# Editing a minibinder against a DUF4249 family protein

The target is a DUF4249 family protein.

Target sequence: MKKVFLLMLFPFLMSFQCEDDFENAGFETSYKIQNNSNVDLFYIDESNQISQIAQQSSSIIGSTLNNETIAVMPTASLLFETIKLYASENGDYVLRYQQTPVDDELWVLSEPLENVFEYTLIITDQLLD

Starting binder: DEEARAVLEFLEKEEGRQIRKGMYAYQKWLLENGLKVPFNIRAVPVEAIIAVLEQSDDPIAQEGVRFLRMAQFLQAMIEYVENN

The two are predicted to dock like this:
Amino acid sequence: MKKVFLLMLFPFLMSFQCEDDFENAGFETSYKIQNNSNVDLFYIDESNQISQIAQQSSSIIGSTLNNETIAVMPTASLLFETIKLYASENGDYVLRYQQTPVDDELWVLSEPLENVFEYTLIITDQLLD
Amino acid sequence: DEEARAVLEFLEKEEGRQIRKGMYAYQKWLLENGLKVPFNIRAVPVEAIIAVLEQSDDPIAQEGVRFLRMAQFLQAMIEYVENN
Repeated sequence: MKKVFLLMLFPFLMSFQCEDDFENAGFETSYKIQNNSNVDLFYIDESNQISQIAQQSSSIIGSTLNNETIAVMPTASLLFETIKLYASENGDYVLRYQQTPVDDELWVLSEPLENVFEYTLIITDQLLD
Repeated sequence: DEEARAVLEFLEKEEGRQIRKGMYAYQKWLLENGLKVPFNIRAVPVEAIIAVLEQSDDPIAQEGVRFLRMAQFLQAMIEYVENN
């Protein structure tokens, strides 16, 4: 890269220093279900399709963006009002876990990357009984 | 080259910022119009979002288009710097 080209770019690049109403916008919170149980779990996704969360695995069921560098609680996400998880038993889907409505206190907040937030719902065999 | 690396860092950071602003504007526009927000909004192609938002006279949609088009321009500059 030629130094003269870089120097000519500098005035253009400085134009990005203007403030606007979106300065802190677009930071993400993800919502993850961690299946720490011995059964495959199923939920109905946004397209009304059945999605699987295999035993001992996890799935991100959604995400939302904020206008601040803070996490968005599950109840504030506007993505889901309930959580319903099913197991397959004798060819039928049987409800084994629910939050109706979603309860923020049951989710564990983490920040896996700077300003990237994650709420995790941990499902154990005990919770499925 | 230290100067080229510094320019790339700035461009990549600024591109990320423009993407975040544009995606947030898109989400806000969807919510204000009673439309469904995709579960993985970051996976939606920028070109598809621009195509939808360009058809709206809503100021939020116009801001979203501006942010995302700037992000596309910044990506082109990054590629130029990386290849020259």

Every structure here is computer-generated, and every binding effect is predicted from those models rather than measured.

## Leucine 11 to tyrosine, glutamine 27 to asparagine

Are these edits good or bad for predicted binding? Very bad, so the starting binder remains the working design. Its Leu11 only grazes target Leu13, but Gln27 lies against target Leu65 and hydrogen-bonds to its backbone. The shorter asparagine may not reach that far, though the variant has no reliable pose to check.

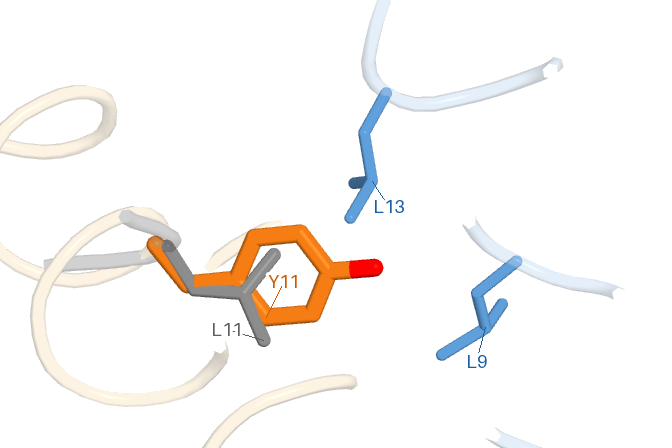
Leucine 11 to tyrosine, overlaid near target Leu9 and Leu13, with the old side chain gray, the new one orange and target residues blue. Each close-up shows one of several predicted models, with close polar atoms joined by dashes; the description keeps to bonds found in a majority of the models.

## Valine 37 to arginine, arginine 42 to serine

Is this pair predicted to strengthen binding? Yes, and it becomes the working design. In the binder's loop, Val37 hardly meets target Glu46, whereas Arg37 hydrogen-bonds to target Thr64 and the backbone of Ser77 and Leu78, and rests against Leu79. Binder position 42 trades a salt bridge with target Glu28 for a hydrogen bond. Arginine's reach plausibly helps, but the edits share the credit.

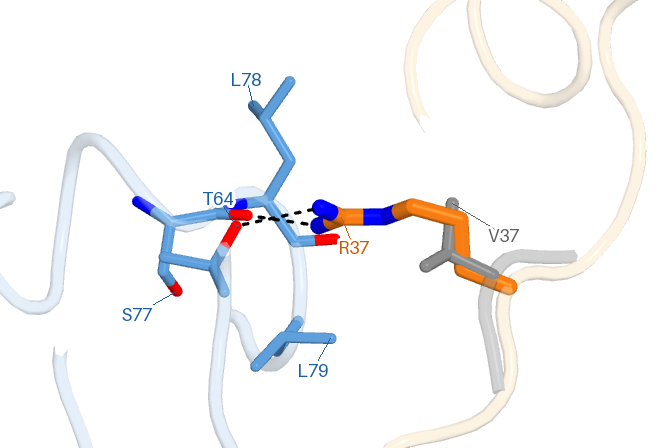
Valine 37 to arginine, with target Thr64, Ser77, Leu78 and Leu79.

## Phenylalanine 10 to tryptophan, glutamine 27 to histidine

Would this variant be expected to bind less well than the working design? Yes, far less well, and it is dropped. In the binder's first helix, Trp10 keeps phenylalanine's contacts with target Leu13 and Phe16. His27 still touches target Leu65 but loses glutamine's hydrogen bonds to that backbone and to Thr64. A rigid ring may be unable to aim its polar atoms as the flexible amide does.

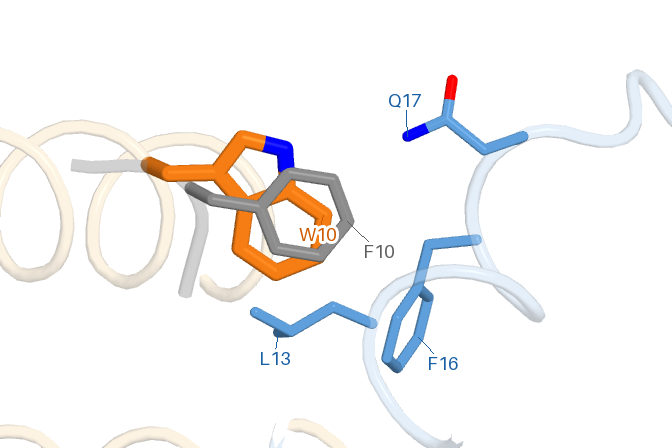
Phenylalanine 10 to tryptophan, with target Leu13, Phe16 and Gln17.

## Arginine 37 to phenylalanine, methionine 77 to valine

What is the expected effect on binding? It diminishes, so neither edit stays. The binder's Phe37 cannot make arginine's side-chain hydrogen bonds and only brushes target Glu46, Thr64 and Leu79. In the third helix, Met77 nestles against target Leu9 and Phe12, while the shorter valine scarcely reaches Leu9. Either loss could matter.

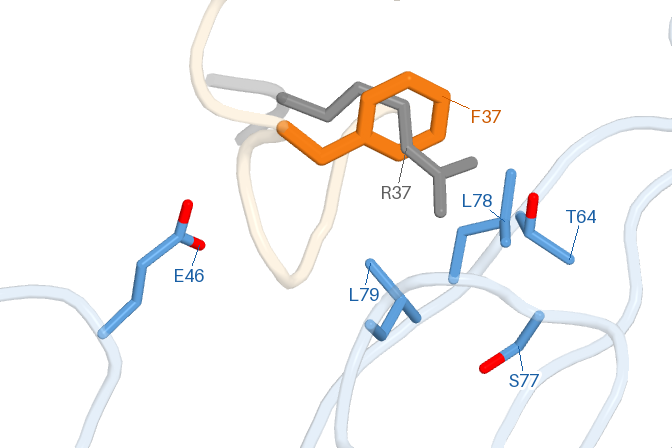
Arginine 37 to phenylalanine, with target Glu46, Thr64 and Ser77 through Leu79.

## Arginine 17 to phenylalanine, lysine 21 to arginine

Is this variant predicted to bind worse? Yes, worse, and the working design stands. The binder's first helix loses the salt bridges from Arg17 to target Glu23 and from Lys21 to target Asp20. Phe17 finds no lasting partner, while Arg21 stays against target Phe22 and hydrogen-bonds to its backbone. That seems a poor exchange along such an acidic stretch.

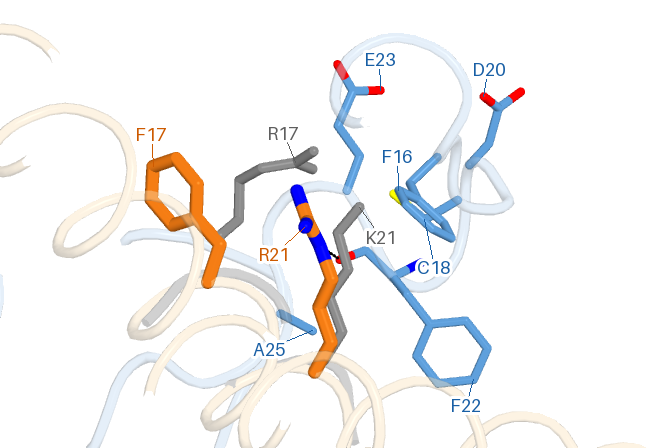
Arginine 17 to phenylalanine and lysine 21 to arginine, with target Asp20, Phe22 and Glu23.

## Lysine 36 to phenylalanine, arginine 37 to leucine

Can this variant out-bind the working design? No, it is predicted to fall short and is set aside. The binder's Phe36 loses lysine's hydrogen bond to the backbone of target Glu46. Leu37 gives up arginine's bonds around target Thr64, Ser77 and Leu78 for a faint touch on Leu78. Hydrophobic side chains apparently cannot replace these hydrogen-bond donors.

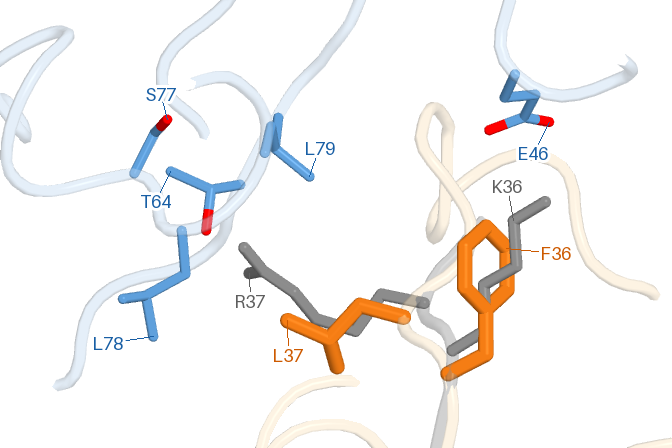
Lysine 36 to phenylalanine and arginine 37 to leucine, with target Glu46, Thr64 and Leu78.

## Arginine 20 to isoleucine, glutamine 27 to tyrosine

Do these edits help or hurt predicted binding? They hurt badly and are discarded. In the working design, Arg20 lies along target Gly26 and Phe27, and Gln27 hydrogen-bonds to target Thr64 and Leu65. A short branched chain and a bulky ring may fit those sites poorly, but no dependable pose emerges to show it.

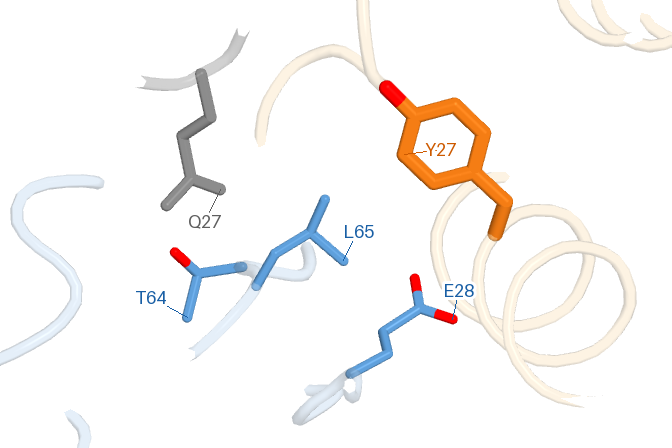
Glutamine 27 to tyrosine, overlaid near target Glu28, Thr64 and Leu65.

## Methionine 23 to tyrosine, tyrosine 24 to lysine

Are these changes likely to strengthen modelled binding? No, they probably weaken it greatly, and neither is kept. The binder's Met23 only skims target Leu65, but Tyr24 spreads across target Phe22, Ala25, Leu65, Asn66 and Asn67. Lysine lacks that broad, flat face, which is a plausible explanation, although the variant's placement is too uncertain to confirm it.

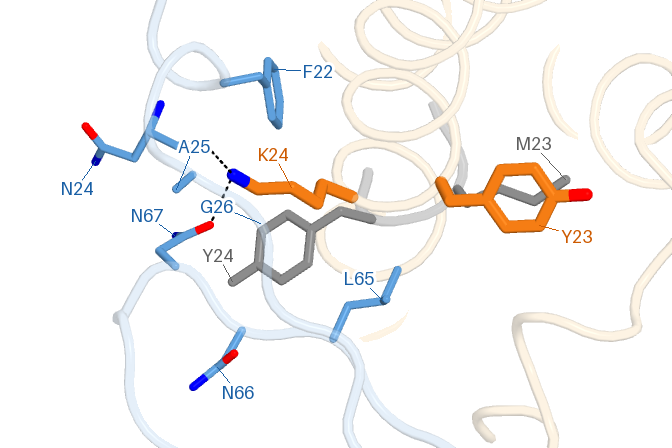
Methionine 23 to tyrosine and tyrosine 24 to lysine, with target Phe22, Ala25 and Leu65 through Asn67.

## Arginine 20 to asparagine, arginine 37 to glutamate

Would this version bind less well? Yes, it is predicted to be much weaker, and the working design holds. Again there is no trustworthy pose. The binder's Asn20 is much shorter than the arginine beside target Gly26 and Phe27. Glu37 puts a negative charge where arginine donates hydrogen bonds to the target backbone, which probably suits neither those oxygens nor this acidic protein.

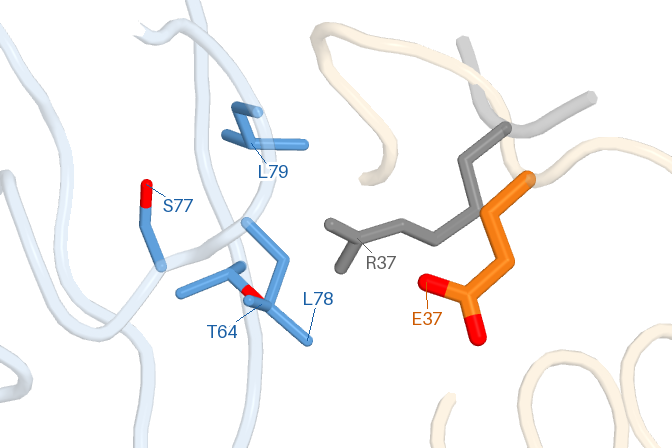
Arginine 37 to glutamate, with target Thr64, Ser77, Leu78 and Leu79.

## Phenylalanine 39 to arginine, glutamate 63 to arginine

What should these edits do to binding? They are expected to enhance it, and both enter the working design. The binder's Arg39 keeps the backbone pairing with target Ser63, adds a backbone hydrogen bond to Glu46, and leans on Phe80 instead of Gly62 and Leu79. In the third helix, Glu63 hardly reaches target Phe22, whereas Arg63 sits against it and forms a salt bridge with Asp21. Added positive charge may help at either site.

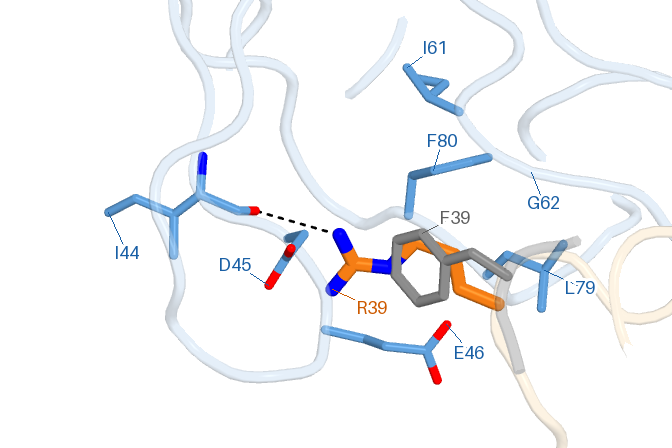
Phenylalanine 39 to arginine, with target Glu46, Gly62, Leu79 and Phe80.

## Phenylalanine 67 to tyrosine, tyrosine 80 to isoleucine

Will this variant bind worse? No, about equally in the prediction, so the working design is unchanged. The binder's Tyr67 keeps the ring contact with target Phe22 and adds a hydrogen bond to Asp20. Ile80 meets target Phe5 just as tyrosine does. The extra bond brings no evident net gain, perhaps because binder Ala25 and Arg39 lose contacts elsewhere.

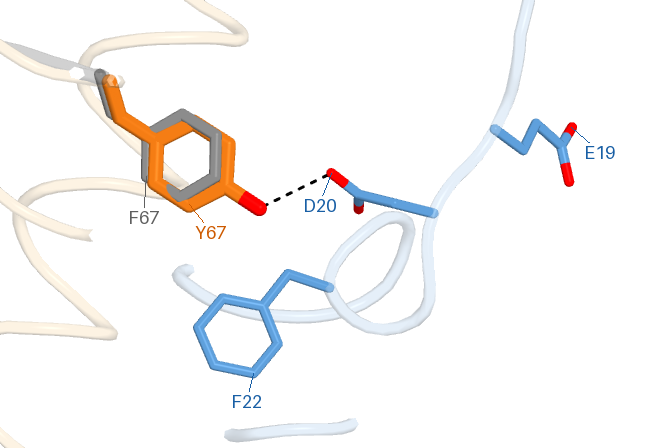
Phenylalanine 67 to tyrosine, with target Glu19, Asp20 and Phe22.

## Arginine 20 to leucine, phenylalanine 67 to tyrosine

Can this pair beat the working design? No, predicted binding falls far short, and the pair is dropped. The binder's Tyr67 repeats its contacts with target Asp20 and Phe22. Leu20 keeps target Gly26 but loses Phe27, and the salt bridge from binder Arg17 to target Glu23 disappears. Since Tyr67 appears tolerated in the previous round, losing Arg20 is the likelier cause.

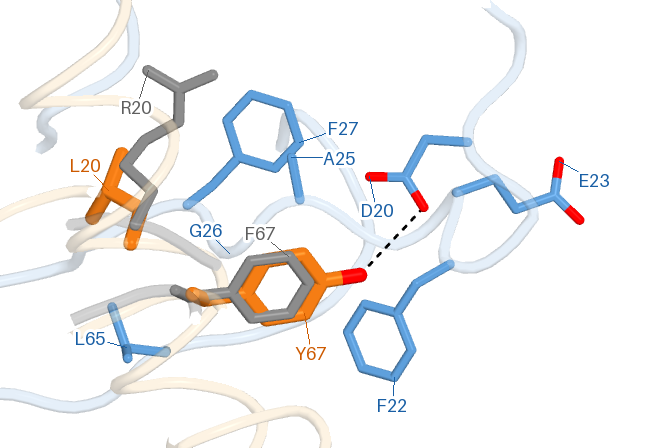
Arginine 20 to leucine and phenylalanine 67 to tyrosine, with target Asp20, Phe22, Gly26 and Phe27.

## Alanine 4 to lysine, methionine 23 to lysine

Are the new lysines good or bad for predicted binding? Good, and both are carried forward. Binder position 4 has no stable target contact before or after, while Lys23 settles against target Leu65, which methionine only skims. Binder Lys13 gains a salt bridge to target Glu114, and Arg20 leaves Phe27 to touch Leu65 and hydrogen-bond to the Gly26 backbone. Binder Arg17 loses its salt bridge. The benefit could come from this shift, from added positive charge, or both.

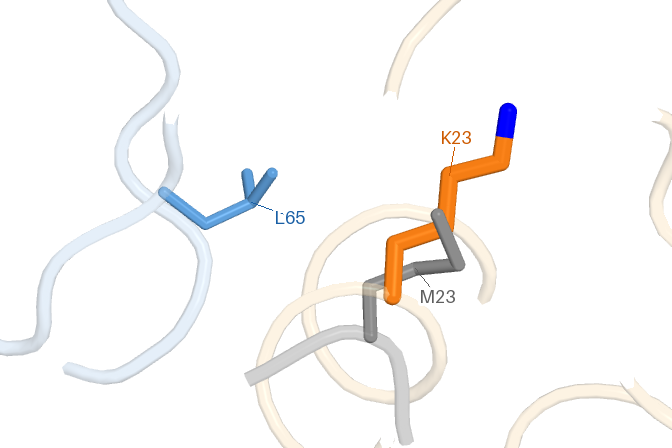
Methionine 23 to lysine, with target Leu65.

## Arginine 20 to asparagine, isoleucine 41 to valine

Are these edits predicted to strengthen binding? No, they are expected to weaken it sharply, so the working design stays. The binder's Asn20 keeps target Gly26 and Leu65 but misses Glu28 and Val116, and the bridge from binder Lys13 to target Glu114 breaks. Val41 preserves the loop's backbone bond to target Ser63 and adds contact with Leu65. Lost reach at position 20 looks the stronger explanation.

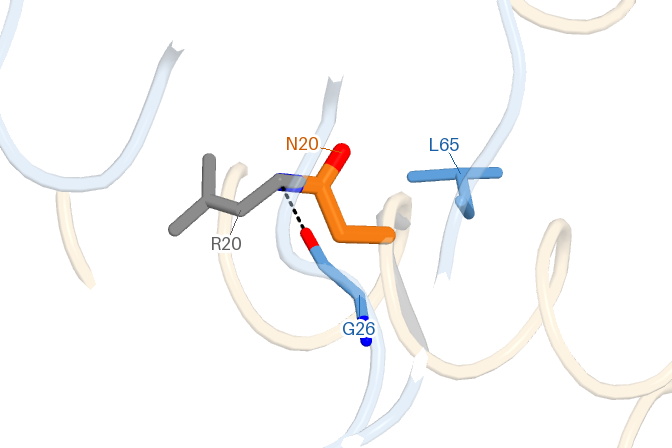
Arginine 20 to asparagine, overlaid with target Gly26 and Leu65.

## Proline 38 to lysine, arginine 39 to asparagine

Would these loop edits leave predicted binding weaker? Yes, far weaker, and both are discarded. The binder's Lys38, like proline, makes only glancing contact. Asn39 keeps its backbone bonds to target Glu46 and Ser63 but loses Phe80, while binder Arg37 loses contacts at target Ser63 and Thr64. Removing proline may loosen the loop, but the contacts hardly explain so large a drop.

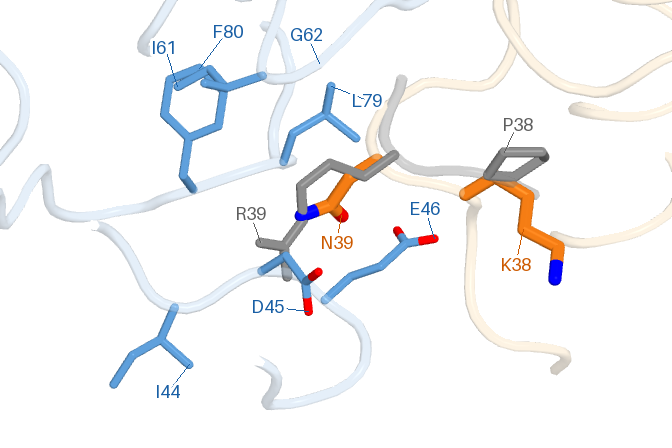
Proline 38 to lysine and arginine 39 to asparagine, with target Glu46, Leu79 and Phe80.

## Lysine 13 to threonine, arginine 20 to lysine

How is binding expected to respond? It diminishes greatly, and neither edit is kept. The binder's Thr13 loses the salt bridge to target Glu114. Lys20 keeps the positive charge, yet loses the hydrogen bond to target Gly26 and only brushes Gly26, Glu28 and Leu65. Arginine's broad tip may matter beyond its charge, though the lost bridge clouds that comparison.

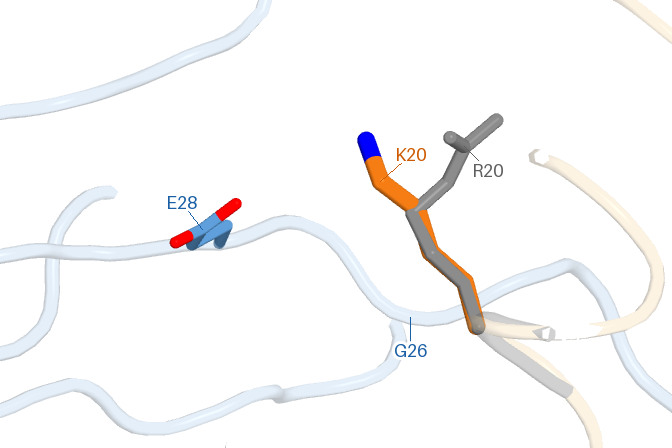
Arginine 20 to lysine, overlaid with target Gly26 and Glu28.

## Tyrosine 24 to isoleucine, isoleucine 41 to methionine

Is this variant going to bind worse? Yes, in the prediction, so it is set aside. The binder's Ile24 keeps target Leu65, Asn66 and Asn67 but loses Ala25. Met41 still bonds to target Ser63 and now lies against it and Leu65, while binder Arg20 shifts from target Gly26 and Val116 toward Asn115. Tyrosine's larger face may help hold this arrangement together.

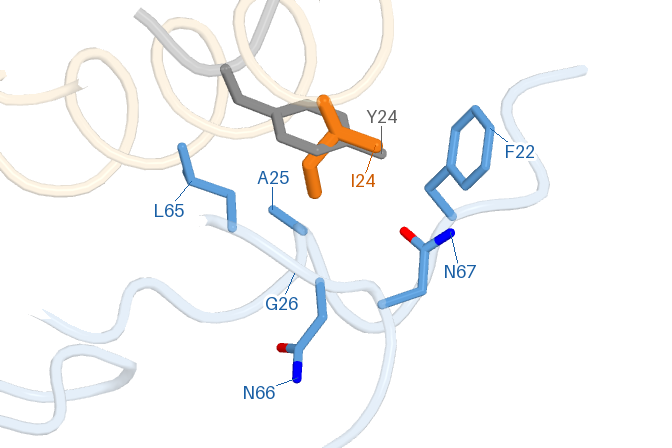
Tyrosine 24 to isoleucine, with target Ala25, Leu65, Asn66 and Asn67.

## What this target wants from a binder

The best design overall carries Lys4, Lys23, Arg37, Arg39, Ser42 and Arg63. It is predicted to bind far better than the start, with a confidently modelled interface.

Final binder: DEEKRAVLEFLEKEEGRQIRKGKYAYQKWLLENGLKRPRNISAVPVEAIIAVLEQSDDPIAQRGVRFLRMAQFLQAMIEYVENN

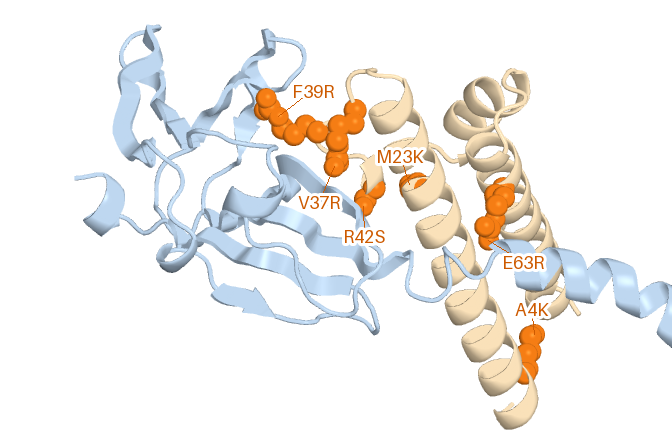
The final complex, with the target pale blue, the binder pale orange and side chains that differ from the start as orange spheres.

On the binder's first helix, the predictions favor a long arginine at 20 spanning target Gly26, Glu28, Leu65 and Val116, a broad aromatic at 24, and glutamine at 27 to hydrogen-bond with target Thr64 and Leu65. Binder Lys23 also rests against target Leu65, and Lys13 pairs with target Glu114.

In the loop, they favor arginine at 37 to donate hydrogen bonds around target Thr64, a large side chain at 39 beside target Glu46, and a small polar serine at 42 beside target Glu28. Binder residues 39 to 42 fasten onto target Ser63, largely through their backbone. On the third helix, Arg63 and the aromatic Phe67 cover target Phe22.

Because the edits come in pairs, these preferences are inferences. Still, the predictions argue against replacing Arg20, Tyr24 or Gln27, putting hydrophobic or acidic residues at 37, or giving up positive charges that face the target's acidic side chains.